# Varying a minibinder against a FeoA-like domain protein

The target is a bacterial protein annotated as containing a ferrous iron transporter FeoA-like domain. The site lies mainly on its helices, with neighbouring strands and loops contributing.

Target sequence: MEQERIDEALELIWLLEEEGRTEFNRFKLNSDDVNFDELVNEMKNQGLLILKDEKVKLTEKGRTLAMGLIRRHRLAEQLFTEVFELTENAVDADACKMEHILDEELTESVCTFLGHPPKCPHGKPIPRGECCKKYKIEIDPLVVRLTDFEVGLKGRIVFIVSAETSRLNRLSSMGITAGSVIKLLQKKPSFVIQVEETAIAIDPDIAKEIYVKKAAG

The 64-residue starting minibinder: QKFDFSYLDQEKLQIVMYVARKFYRDMGIEEEKVRKVAKFLLRRVFKGLTEEQAEELVDRYLFQ

The two are predicted to dock like this:
Amino acid sequence: MEQERIDEALELIWLLEEEGRTEFNRFKLNSDDVNFDELVNEMKNQGLLILKDEKVKLTEKGRTLAMGLIRRHRLAEQLFTEVFELTENAVDADACKMEHILDEELTESVCTFLGHPPKCPHGKPIPRGECCKKYKIEIDPLVVRLTDFEVGLKGRIVFIVSAETSRLNRLSSMGITAGSVIKLLQKKPSFVIQVEETAIAIDPDIAKEIYVKKAAG
Amino acid sequence: QKFDFSYLDQEKLQIVMYVARKFYRDMGIEEEKVRKVAKFLLRRVFKGLTEEQAEELVDRYLFQ
């Protein structure tokens, strides 16, 4: 069975629960699935929902999956509305399409970019993610200046901000360019980074122009 | 250059590219993922834009 069919059903049940309208017939009437009975049976077999007293209820497993889908959907709505100023009539359909593009890493990046919004454009709560737990500590937790990077860690250079093309060319000739993996060896008495097997001393004025993220393992 | 994009709303194009560059340069998202998101955004923002046109916009304005 296609995962998208199950995902759409999880989201529908989540929305119905938010409205306090969990009658099984309401779930059935609002579903546009090609074979609703097959879908419900599969979701029961996967332990995602239960049927009791003519009502549908998400299990803990189903709720966890639905929460992730709703989070991606509502973050996409916020992105389209606040950044691109799209109309509400189109925003929901576009958010549905985008939620299947967003993996966990992209979702956290969208959330961080938007400033960890608590509510979507419709006033509905956006489920919190791991990035939201650390929000107060750093506004831009993935990317920092080399001057703020932790000694002893490997980082990947994301970009270098310099007004001087000659400086960018000199850094590039030493292997210091966007995409390079470096290790910060020390900050005092001068910044020293390791690029492959070479240790390079970096002027503080240059170090504050280099933006790095912790290297992915 | 295969396509002429001068007819597109240049402000909206710049906004899409700013968002994509933020993901790529500030947030460290891989080029392949950024390309996928940028093309999706371009085709949503510019109704009627083809996949091929979106790819060319990304090549020309995001990764130059």

All structures and changes in binding described here were computed, not measured. Each design was made by mutating the running best, initially the starting binder, and was compared with it.

## The two binder helices

The starting binder could not be placed reliably on the target, so K33→Y, in helix 2, replaced a residue with no assignable partners. Set against the running best, the variant was a weaker predicted binder. Its placement was also uncertain, leaving no structural explanation.

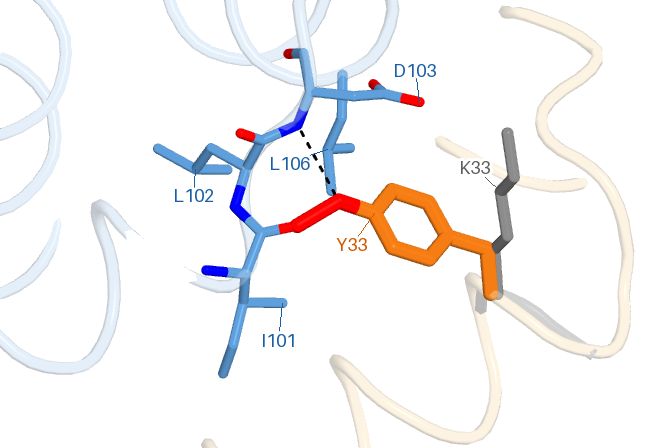
K33→Y, with the old side chain in gray, the new one in orange, and target I101, L102, D103 and L106 in blue. Each close-up shows one of several predicted models, with close polar atoms joined by dashes; the description keeps to bonds found in a majority of the models.

V19→R put a long, charged side chain in helix 1, where the valine's partners were likewise unknown. Under this mutation, predicted affinity moved downward. Again there was no dependable complex to interpret, and the starting binder stayed.

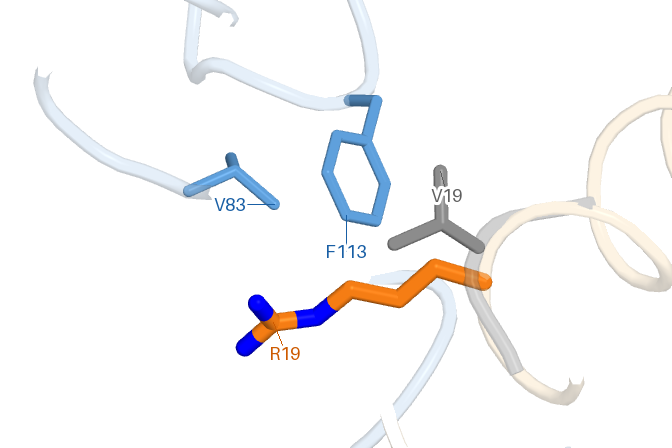
V19→R, with target V83 and F113.

V16→L + R44→S changed one residue in each helix, neither with known contacts. The result was a predicted gain in affinity, and this design became the running best. The binder now had a well-defined position, with L16 against target F84 and S44 against target F80. Leucine may reach the aromatic ring better than valine, and serine may fit where arginine was too bulky, but neither mutation was tried alone.

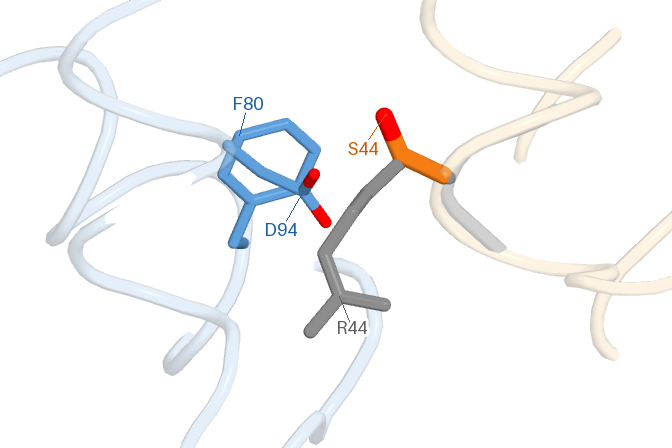
R44→S, with target F80 and D94.

## The hydrophobic face and its margins

In E11→W + V45→Y, the glutamate being replaced formed a salt bridge with target R145, hydrogen-bonded to Y211 and touched V161; the valine rested on target F84. Predicted binding was greatly diminished by the pair, and the binder lost its defined placement. Lost polar contacts, crowding at F84 or both could have been responsible.

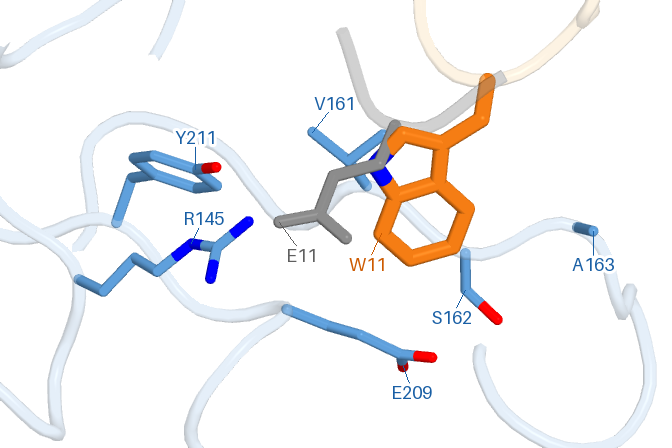
E11→W, with target R145, V161, E209 and Y211 among the surrounding residues.

F40→K replaced a helix 2 ring that lay against target K97, M98 and I101. With this mutation, affinity was expected to decrease sharply. No reliable complex emerged. Lysine probably gave up nonpolar packing while bringing a positive charge close to target K97.

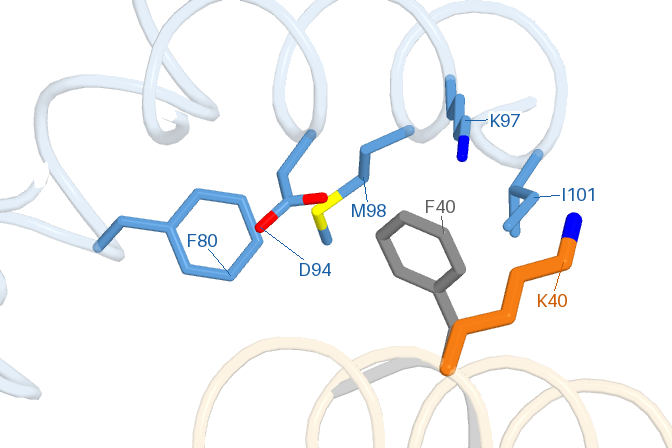
F40→K, with target F80, D94, K97, M98 and I101.

Q14→Y + F23→T altered helix 1, where Q14 only grazed target I160 and V161, while F23 sat against target S109, V110 and F113. This variant was a far weaker predicted binder than the running best and could not be positioned with confidence. Losing the well-packed ring seems the likelier cause, although the tyrosine may have contributed.

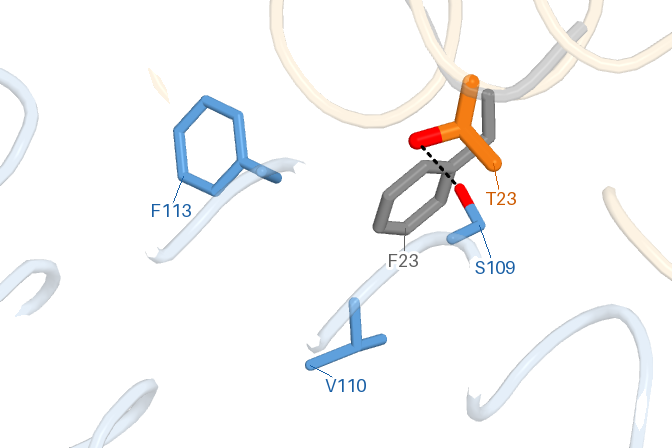
F23→T, with target S109, V110 and F113.

## Along helix 1

I15→R exchanged an isoleucine that touched target F84 and F159 for a charged residue. Predicted affinity moved strongly upward, and the design became the running best. Arginine kept those contacts, lay against target Y211, formed a salt bridge with E85, and hydrogen-bonded to Y211 and the V83 backbone. Its aliphatic stem apparently did the isoleucine's job while its tip found polar partners, outweighing the nearby like charge of target R145.

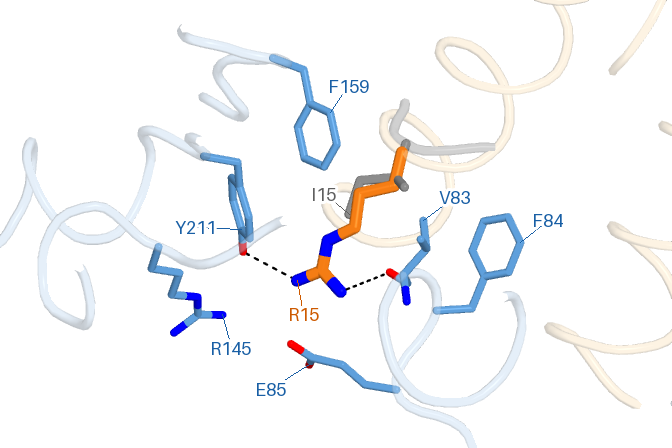
I15→R, with target V83, F84, E85, R145, F159 and Y211.

M27→S shortened a methionine that stretched across target S109, T112 and F113. The outcome was a large predicted loss of affinity, with no trustworthy placement. Serine was presumably too short and polar to cover this part of the target helix.

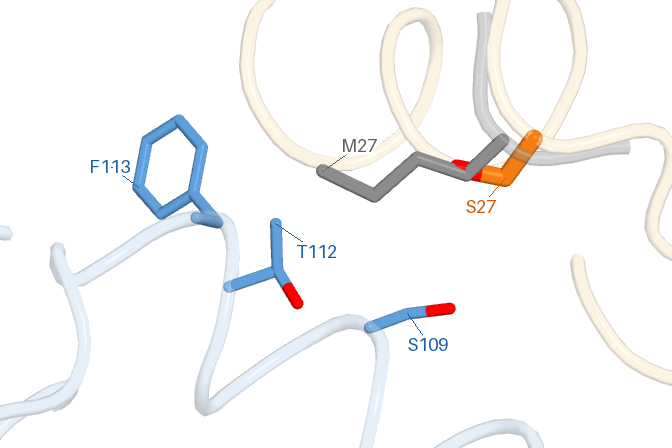
M27→S, with target S109, T112 and F113.

R15→S removed the arginine that linked target E85, the V83 backbone and the neighbouring aromatic rings. Modelled binding was much diminished by it, and the complex was no longer well defined. Polarity alone seemed insufficient here: serine offers neither isoleucine's packing nor arginine's reach and charge.

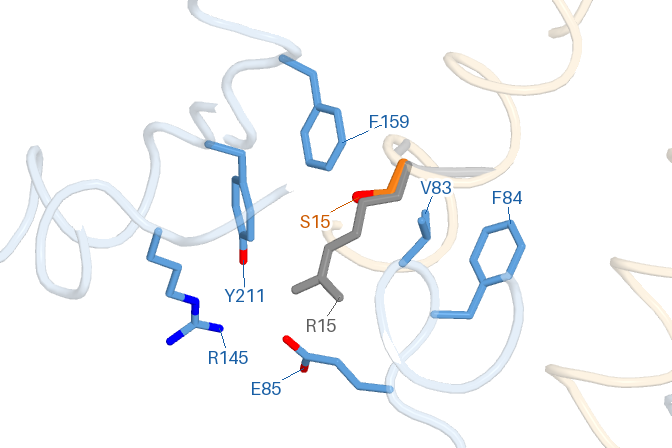
R15→S, with target V83, F84, E85, R145, F159 and Y211.

K22→F replaced a lysine that leaned on target F113. Affinity was predicted to increase, and this design was carried forward as the running best. The ring kept the F113 contact and also reached target L142, suggesting that this nonpolar patch suited an aromatic group better than a charged one. Elsewhere, binder K12 gained a hydrogen bond to the target F84 backbone, while binder M27 lost target F113. Binder R15 lost its hydrogen bond to target Y211 but was no longer close to R145.

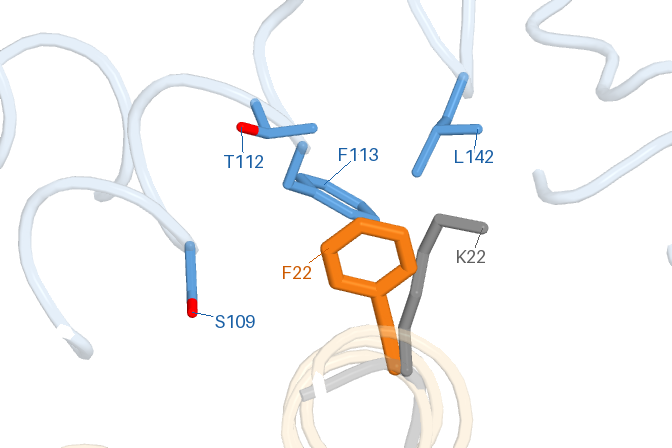
K22→F, with target S109, T112, F113 and L142.

F23→W + D26→W enlarged the ring against target S109 and V110 and replaced an aspartate paired with target K213. Compared with the running best, the variant was predicted to bind more weakly. W23 kept its partners and added target L79, but W26 found no steady contact, and binder V19 lost target F84. The missing salt bridge may explain the decline, though the larger ring at 23 could also have shifted the helix.

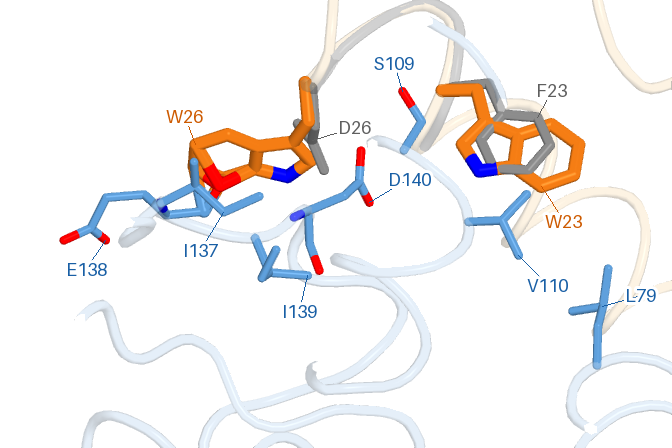
F23→W + D26→W, with target L79, S109, V110 and I137 through D140.

## The helix faces and the connecting loop

Y18→D + L41→S made both helices more polar. The tyrosine had contacted target F113 and V158, and the leucine target F80 and M98. Under these mutations, computed affinity moved downward. D18 had no stable partner, and S41 touched target F84 instead of its former neighbours. Binder K36, V37 and F40 picked up contacts, while K12, F22 and K33 gave some up. The rearrangement apparently did not compensate for the lost hydrophobic surface, though the cost cannot be divided between the mutations.

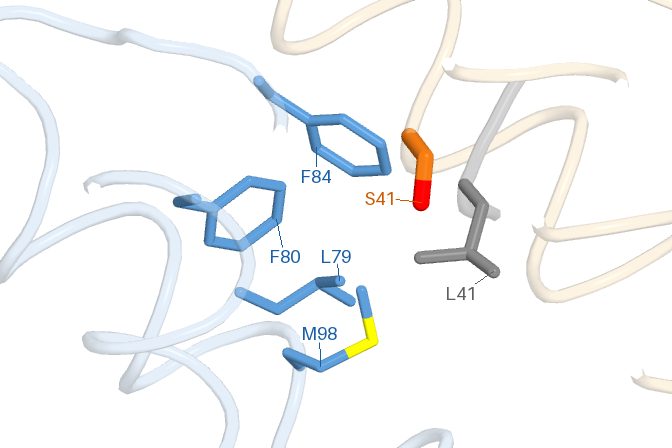
L41→S, with target L79, F80, F84 and M98.

I29→V trimmed a loop residue lying against target E105 and L106. Predicted affinity came out about level, so the running best kept its isoleucine. Valine reached the same partners, and binder F22 additionally touched target T112. The extra carbon of isoleucine probably contributed little.

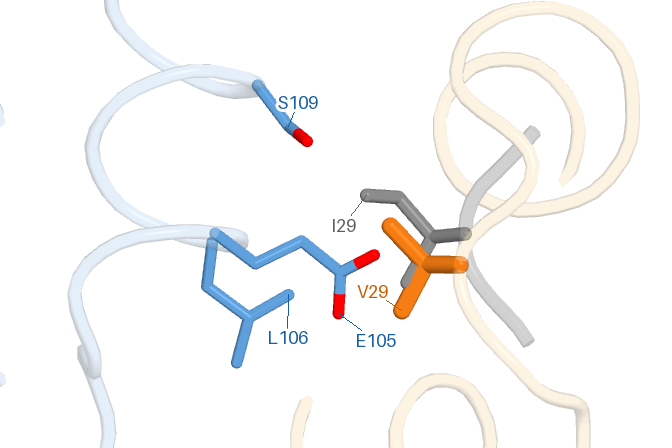
I29→V, with target E105, L106 and S109.

## Helix 1 between target F84 and F113

V19→S + F23→N replaced a valine spanning target F84 and F113 and the ring against target S109 and V110. Predicted binding was severely diminished. S19 retained only F113, and N23 traded its packing for a hydrogen bond to target S109. Binder L41 gained target L79, while binder M27 and V37 lost target T112 and I101, respectively. The new hydrogen bond was probably poor compensation for nonpolar packing in the middle of the interface.

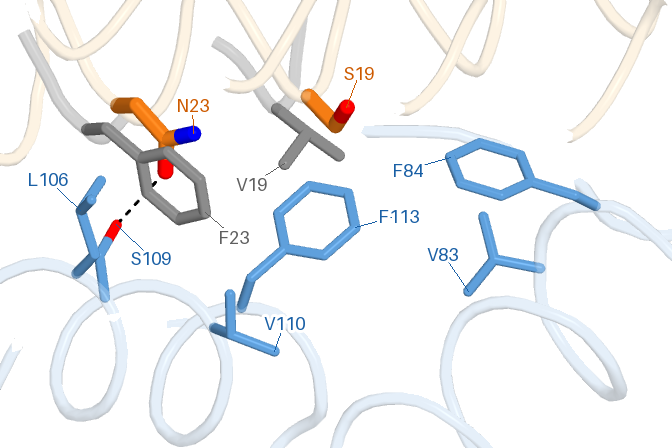
V19→S + F23→N, with target V83, F84, L106, S109, V110 and F113.

R15→K kept the charge of an arginine that paired with target E85, hydrogen-bonded to the V83 backbone and touched F159. Affinity was expected to stay roughly where it was, and arginine was retained. Lysine preserved these interactions, added packing against target V83, F84 and Y211, and hydrogen-bonded to Y211, although binder K12 lost its hydrogen bond to the target backbone. Length and a positive tip appeared to matter more than the particular basic group.

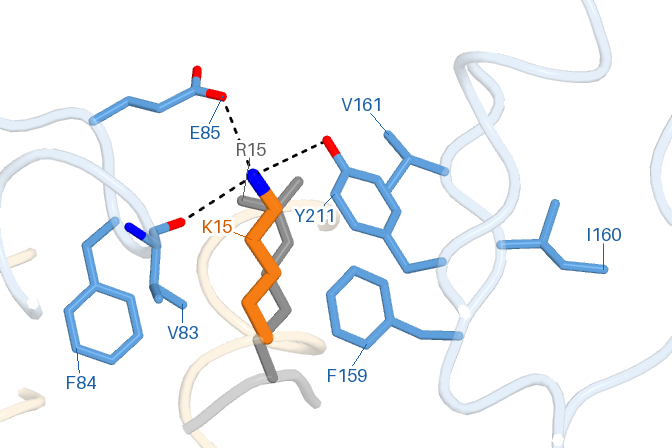
R15→K, with target V83, F84, E85, F159, I160, V161 and Y211.

## The whole interface

The best design overall carried I15→R + V16→L + K22→F + R44→S and was predicted to bind far better than the start.

Its sequence: QKFDFSYLDQEKLQRLMYVARFFYRDMGIEEEKVRKVAKFLLRSVFKGLTEEQAEELVDRYLFQ

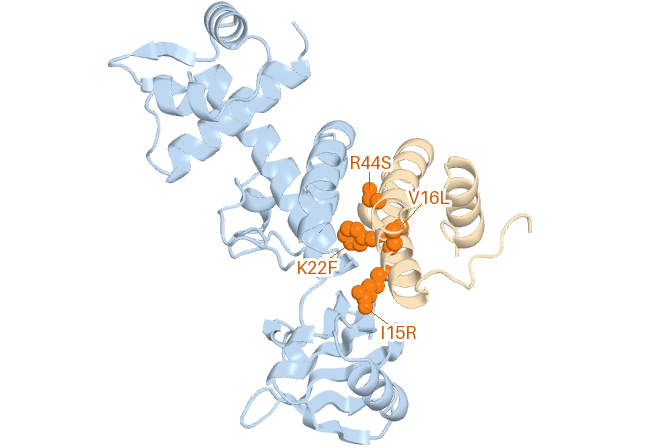
The final complex, with the target pale blue, the binder pale orange, and side chains differing from the start as orange spheres.

The predictions favor two helices presenting a broad hydrophobic face. On binder helix 1, L16 and V19 cover target F84, while Y18, F22, F23 and M27 cover the patch around target S109 and F113. On helix 2, F40 and L41 meet target M98 and its neighbours, with a small serine at 44 beside target F80. Single mutations most directly support phenylalanine at 22 and 40 and methionine at 27; loop position 29 accepts isoleucine or valine.

At binder position 15, the predictions favor arginine or lysine, long enough to pass the aromatic rings and reach target E85 and the V83 backbone. The model also pairs binder D26 with target K213, binder K33 with target D103 and E105, and binder K47 with target D94, though the separate value of these salt bridges is unknown.

The predictions argue against putting small polar or charged residues in place of the hydrophobic ones at 18, 19, 23, 27, 40 and 41, and against shortening position 15 to serine. They also disfavor designs that trade the acidic residues at 11 or 26 for tryptophan, with the caution that these changes, like those at 18, 23 and 41, were seen only in paired mutations.